# Nanobody mutations against UPF0102 protein Mmc1_3298

Target, UPF0102 protein Mmc1_3298 from Magnetococcales: MGFLTPKSFGEQAEDFACKMMKKKGYHILQRNARSRYGELDIIALHGEVVVFCEVKARQGAVSGSAGEAIDGRKQRQLGRLAEAWRLANPAWMAAPCRFDAVLVAREAQGWHAEIVQDAFQLGW

Starting nanobody (VHH): QLQLVESGGGLVQAGGSLRLSCTASGSTVMMGWFRQGPGKEREFVAYILWLRGTTYYADSVKGRFTISRDNAKNTLYLQMNSLKSEDTAVYYCAAIDSESEGGFVWGKGTRVTVSS

Predicted structure:
Amino acid sequence: MGFLTPKSFGEQAEDFACKMMKKKGYHILQRNARSRYGELDIIALHGEVVVFCEVKARQGAVSGSAGEAIDGRKQRQLGRLAEAWRLANPAWMAAPCRFDAVLVAREAQGWHAEIVQDAFQLGW
Amino acid sequence: QLQLVESGGGLVQAGGSLRLSCTASGSTVMMGWFRQGPGKEREFVAYILWLRGTTYYADSVKGRFTISRDNAKNTLYLQMNSLKSEDTAVYYCAAIDSESEGGFVWGKGTRVTVSS
């Protein structure tokens, strides 16, 4: 047995996001999916929908969903990542898809998360 | 650990039929069939979403293959009709385990050979 590298704040936040998503009925298919366009944080099923999920994490006090938005450049990147993933996973090509965000906060009393379904749409 | 057991493969003449079966040892959110022909990459054939029974098919098999399930037996079927030499492959049962993170868990495969 060797020593493991401690998890970063971002890795811990993603772990908590997955825990909350599973509690809310999501099934995690893949985490940290990479392509030439970057990395998708979480890919999941929610019902019959394939969900591409971005985790947004902050330390300290966080207002619920107020003021948090995924900017247009990030939305386009996420769209390219999702398309690349679908091409590499053709069984899912016909399935409906959406983009969610999980807003994660580390506060004095512990972790908190909010899942924002349909955080944005790309008209595809 | 989710386990998948396939059966039903064999040798069949072109134009014939075969029925594949796959039994899962636990709960799944999805089950399906993939195949790998000689010298080719593994490709999608069909799947069924377990909760509602929604089915999806690859274009190459639409109208000839029918995927179905028996919930009581936790068993997936693939009825393959009008078989062609191009359908010769090892057919793999695949499932997504409802109780674990991750994508597909794979069976060992069952060989289908279509002769002319």

The site spanned the target's strand segment H27 to L29, helical residues K22, A91 and W92, and loop residues E48 and A94. The binder's CDR3 ran along the strand, CDR2 met target E48, and binder F34, F44 and Y47 gathered around target A91.

All structures and outcomes here were computed, and none was measured experimentally. Each candidate was made from the running best and compared with it. Residues are numbered sequentially along each chain, without an antibody numbering scheme.

## L49->F

The CDR2 mutation L49->F was strongly favored by the calculation. Both leucine and phenylalanine lay against target E48, and the new contacts appeared elsewhere: binder T54 settled against E48, and binder F104 reached target A91 and W92. The larger, flat ring may have seated the whole binding face better. This candidate became the running best.

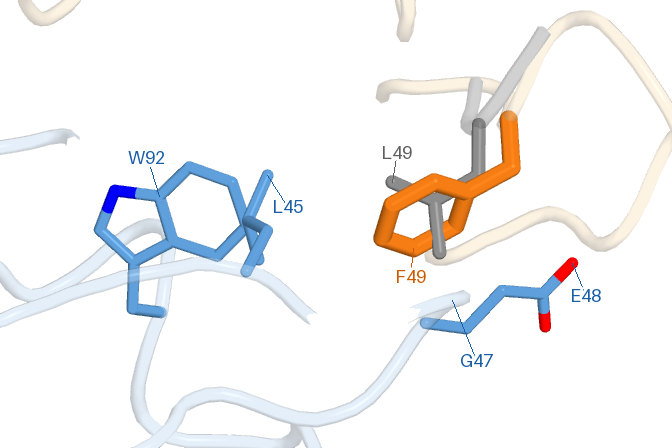
Binder L49->F, with the old side chain in gray, the new one in orange, and target L45, G47, E48 and W92 in blue. These views use one predicted model apiece and draw its polar contacts as dashes; some don't hold up in repeat predictions, and the text doesn't count them.

## E101->D

In CDR3, E101->D was predicted to be neutral. Glutamate had rested on target K22 and I28 and formed salt bridges with K22 and R31. The shorter aspartate kept all of this except the bridge to R31, which suggests that this bridge added little. The running best kept E101.

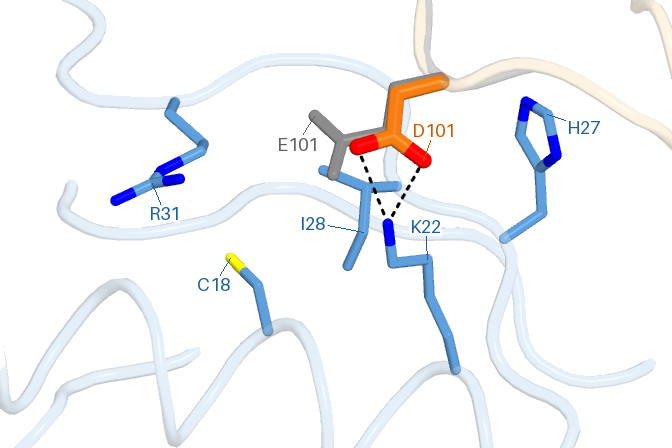
Binder E101->D with target K22, H27, I28 and R31.

## V29->I

V29->I, in CDR1, was expected neither to help nor to hurt. Valine had only grazed target H27 and L45, whereas isoleucine, larger by a methyl group, made firm contact with H27. Meanwhile binder T54 lost its packing against target E48, possibly offsetting the gain. The candidate was set aside.

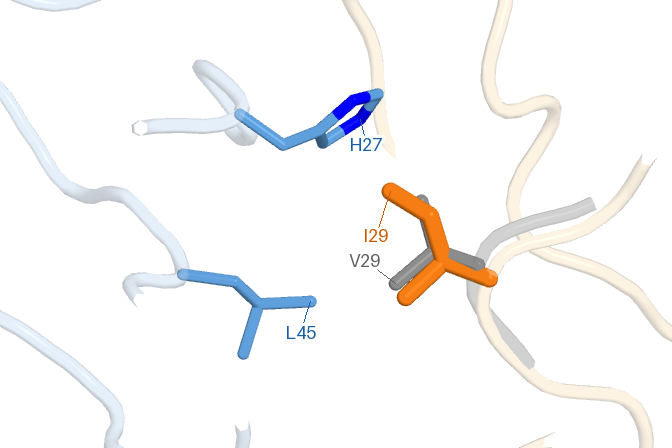
Binder V29->I beside target H27 and L45.

## V29->I, F49->G and T54->S

Combining V29->I with the CDR2 mutations F49->G and T54->S was predicted to destabilize the complex greatly. Binder I29 again met target H27, and S54 preserved the hydrogen bond to target E48, but G49 hardly reached that glutamate. Backbone hydrogen bonds formed between binder W50, L51 and R52 and target E48. Elsewhere, binder Y47 lost its hydrogen bond to the target A91 backbone, and binder I96 left target L29.

Removing the ring probably let CDR2 rearrange at the expense of neighboring contacts, although the glycine was not tested alone. The running best was unchanged.

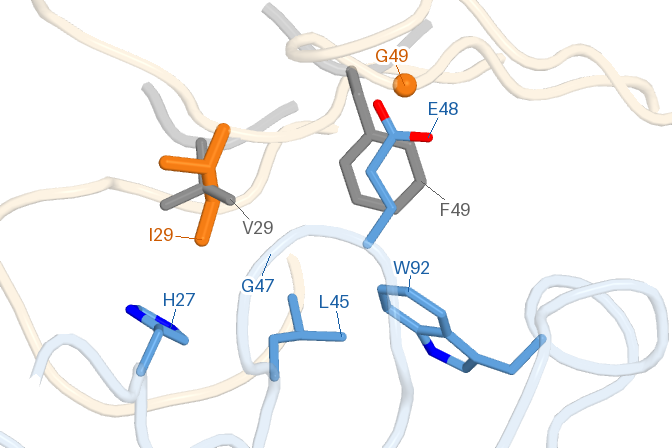
Binder F49->G and V29->I with target H27, L45, G47, E48 and W92.

## V29->I, M30->A and S98->A

A candidate carrying V29->I and M30->A in CDR1 and S98->A in CDR3 was predicted to be beneficial. Isoleucine rested on target H27, while neither alanine kept a stable contact: M30 had lain against target W92, and S98 had brushed H27. Binder F49 now reached target L45 and W92 as well as E48, and binder R52 leaned on E48. Packing was lost between binder T54 and target E48, binder I96 and target L29, and binder F104 and target A91.

Trimming the methionine may have given the F49 ring room to settle against hydrophobic L45 and W92. V29->I alone had been neutral, but the contributions of the alanines could not be separated. All three mutations were carried into the new running best.

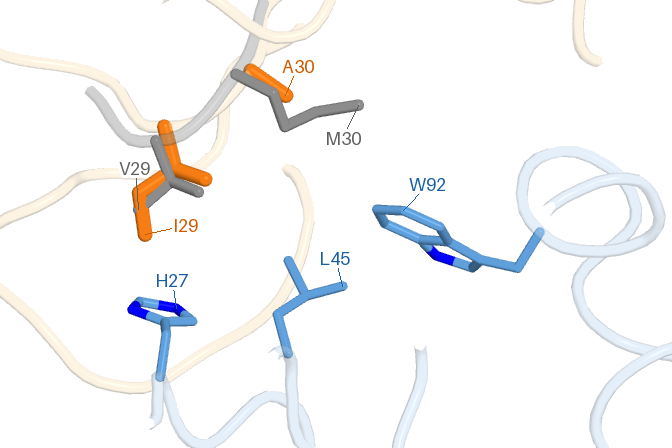
Binder V29->I and M30->A with target H27, L45 and W92.

## F49->L, T54->S and S100->G

The calculation strongly disfavored F49->L together with T54->S and the CDR3 mutation S100->G. Leucine held on to target E48 but lacked the ring's contacts with L45 and W92, and binder Y56 came away from target A94 and A95. S54 still hydrogen-bonded to E48, and position 100 remained at the fringe of target H27. The missing ring seems the likeliest cause, since the other mutated positions kept their contacts. None of these mutations was retained.

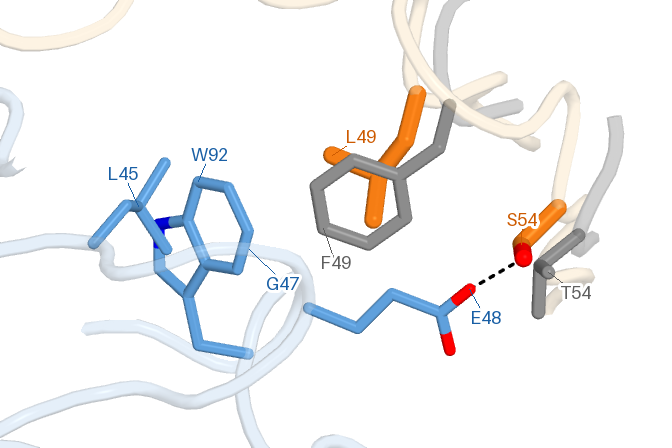
Binder F49->L and T54->S with target L45, G47, E48 and W92.

## I29->V, A30->M and F49->L

The reversions I29->V, A30->M and F49->L, which left only S98->A on the starting sequence, were expected to hurt considerably. Methionine regained target W92, but position 49 lost target L45 and W92, and valine made only glancing contact with target H27 and L45. Methionine on W92 apparently could not replace the arrangement built around F49, and S98->A alone did not reproduce the earlier gains. The running best stood.

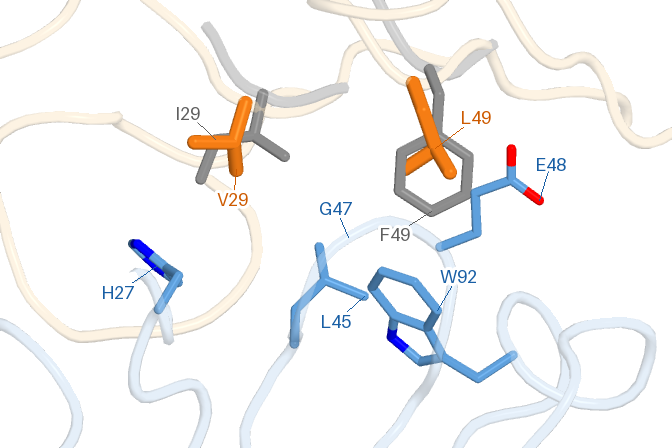
Binder F49->L and I29->V with target H27, L45, G47, E48 and W92.

## S100->R

S100->R was neither favored nor disfavored by the calculation. Serine and arginine alike only skimmed target H27 from CDR3. The added length and positive charge found no partner, as might be expected at the rim of an interface. S100 was kept.

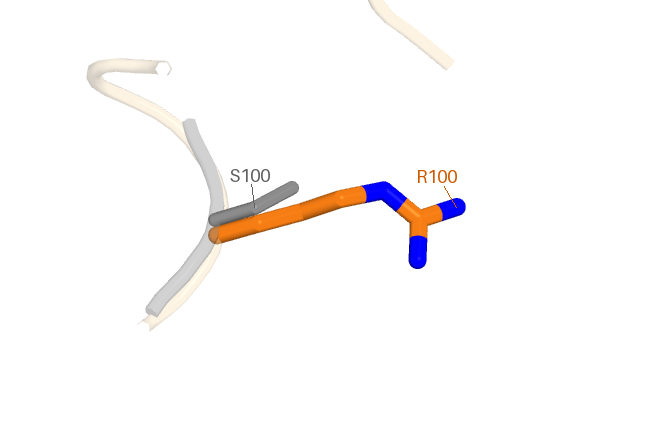
Binder S100->R, with no target residue near enough to be drawn.

## Y47->R, F49->G and F104->Y

Y47->R just ahead of CDR2, F49->G within it and F104->Y in CDR3 were jointly predicted to be highly deleterious. Arginine kept the hydrogen bond to the target A91 backbone and the contact with W92, but lost tyrosine's packing on A91. Glycine gave up target L45 and W92 and scarcely met E48, and position 104 shifted from W92 to A91.

Binder A30 now touched target W92, and binder W50 reached target L45 and G47. However, target E48 lost its contact with binder R52 and its hydrogen bond with binder T54, and binder Y56 left target A95. The new contacts seemed a poor substitute for the aromatic packing, though no single mutation could be blamed. The candidate was dropped.

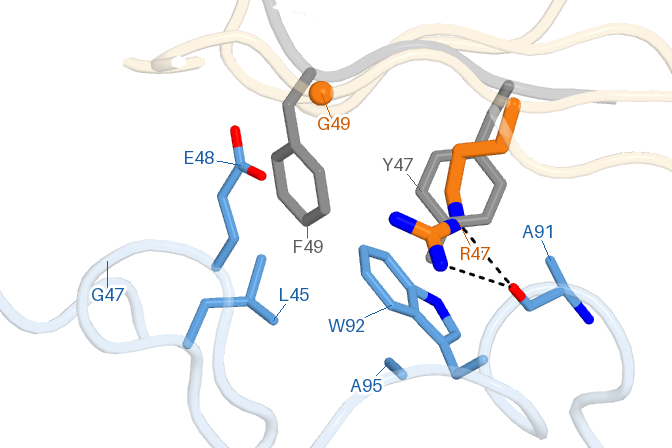
Binder Y47->R and F49->G with target L45, G47, E48, A91, W92 and A95.

## E101->D with I29, A30 and A98 present

Tried on the updated running best, E101->D was again predicted to be neutral. Aspartate lost the salt bridge to target R31 while keeping the bridge to K22 and the packing on K22 and I28. Either acidic side chain appeared adequate beside this lysine, and E101 stayed.

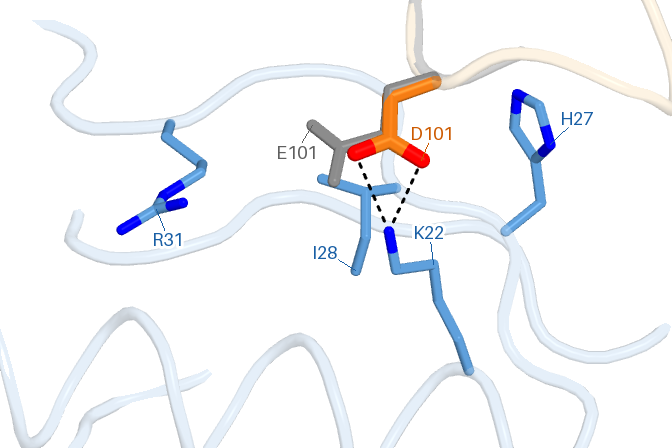
Binder E101->D among target K22, H27, I28 and R31.

## L51->S

The CDR2 mutation L51->S was expected to make no real difference. Neither residue had a lasting contact with the target, which probably explains why a small polar side chain could replace a hydrophobic one. The running best kept L51.

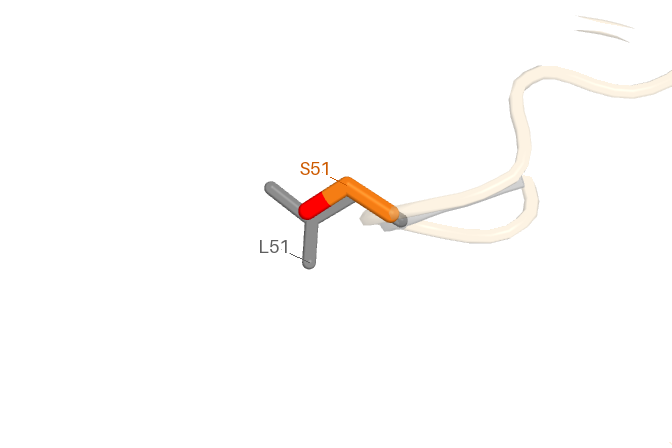
Binder L51->S, with no target residue within drawing distance.

## F49->R

On its own, F49->R was predicted to destabilize the complex substantially. Arginine lay against target E48 and W92 and added hydrogen bonds to the backbone of target G47 and E48, but it lost L45. Binder F44 also gained target P90, and binder F104 gained A91.

This candidate isolated position 49. A flexible, charged side chain is costly to shield from water, and the new hydrogen bonds probably could not repay the loss of a rigid hydrophobic ring beside target L45. F49 was retained.

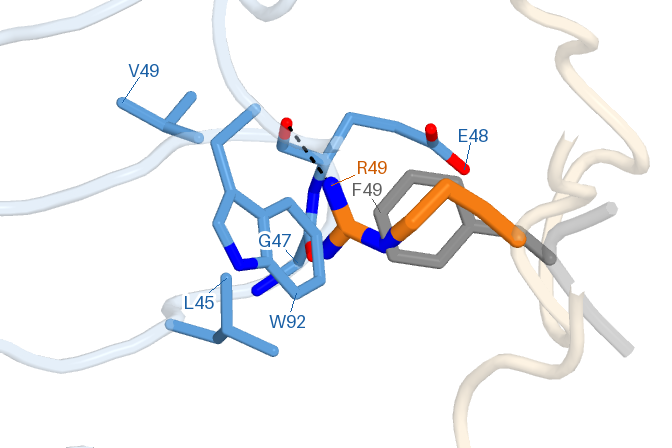
Binder F49->R with target L45, G47, E48, V49 and W92.

## D97->S

The calculation was indifferent to D97->S in CDR3. Both residues made only marginal contact with target H27, so the negative charge seemed to contribute little at the interface. The mutation was not carried forward.

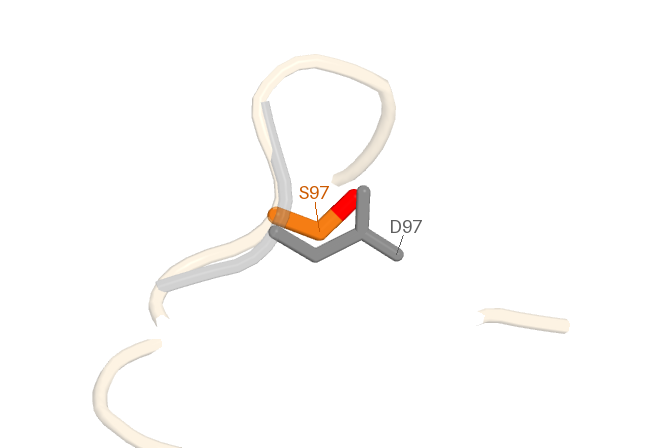
Binder D97->S, with no target residue close enough to appear.

## G102->F

G102->F, also in CDR3, was strongly disfavored by the calculation. The glycine backbone had hydrogen-bonded to target H27 and to the backbone of target I28. Phenylalanine lost these bonds and instead laid its ring against target I28 and R31. Binder I96 slipped off target H27, and binder E101 lost its packing on target K22 and I28, although binder F44 gained target P90.

With no side chain and an unusually adaptable backbone, glycine probably let the loop approach the target strand closely enough to pair with it. The running best kept G102.

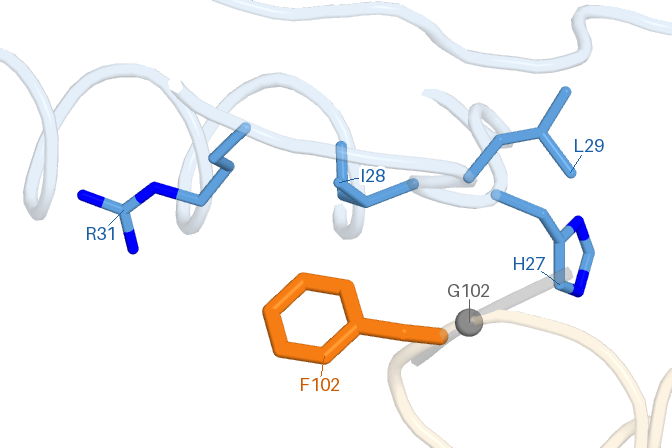
Binder G102->F with target H27, I28, L29 and R31.

## I29->Q, R52->H and T54->Y

I29->Q in CDR1, combined with R52->H and T54->Y in CDR2, was expected to hurt a great deal. Glutamine kept only a trace of isoleucine's contact with target H27. Histidine stayed against target E48 and gained a hydrogen bond to it, while tyrosine replaced threonine's hydrogen bond to E48 with packing. The bulky tyrosine may have suited this glutamate poorly, and polar glutamine may have added to the cost, but the effects were not separated. The candidate was discarded.

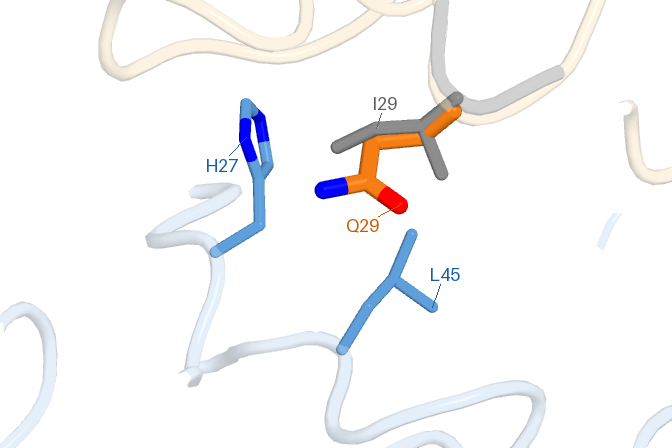
Binder I29->Q beside target H27 and L45.

## F104->M

Near the end of CDR3, F104->M was predicted to be deleterious. Methionine still lay against target W92, while binder I96 gained target L29 and binder E101 lost its packing on target K22. These contacts did not clearly explain the result, though a rigid ring may suit the tryptophan better than a flexible chain. F104 was kept.

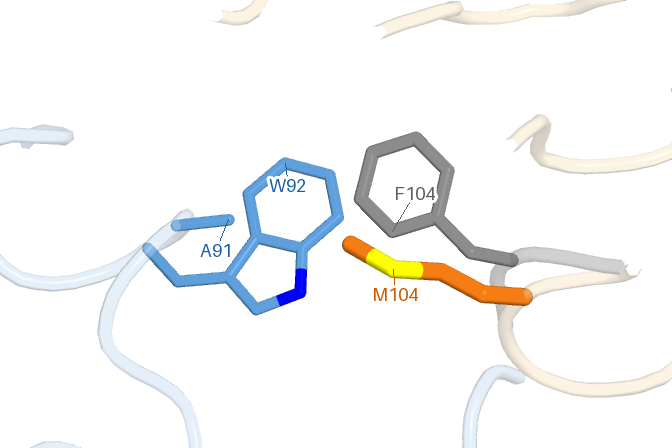
Binder F104->M with target A91 and W92.

## V29->I, M30->A, L49->F and S98->A together

Overall best design: QLQLVESGGGLVQAGGSLRLSCTASGSTIAMGWFRQGPGKEREFVAYIFWLRGTTYYADSVKGRFTISRDNAKNTLYLQMNSLKSEDTAVYYCAAIDAESEGGFVWGKGTRVTVSS

This design carried L49->F and the jointly introduced V29->I, M30->A and S98->A. The calculation strongly favored it over the starting nanobody, and its interface was predicted with confidence.

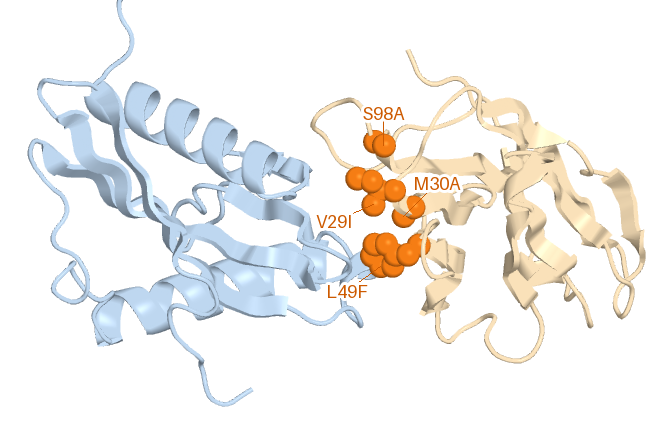
The whole final complex, with the target in pale blue, the binder in pale orange and the side chains that differ from the start as orange spheres.

## What the predictions favored against this target

The clearest preference was for phenylalanine at binder position 49, against target L45, E48 and W92. It did best alongside I29, A30 and A98, which were favored as a group. Phenylalanine was also preferred to methionine at binder position 104, beside target W92. Binder F34, F44, Y47 and Y56 completed an aromatic surface over target A91, W92, A94 and A95, although none was tested alone.

Along the target's H27 to L29 strand, the predictions favored glycine at binder position 102, which formed backbone hydrogen bonds there together with G103. Either glutamate or aspartate at binder position 101 served target K22, while binder R52 and the hydrogen-bonding T54 engaged target E48. Binder positions 51, 97 and 100 tolerated the single mutations tried.

The predictions argued against bulk at binder position 102 and against giving up the ring at 49, where arginine was disfavored alone and glycine and leucine were disfavored in combinations. Extra hydrogen bonds to the target's G47 and E48 loop did not compensate in any candidate that had lost the ring.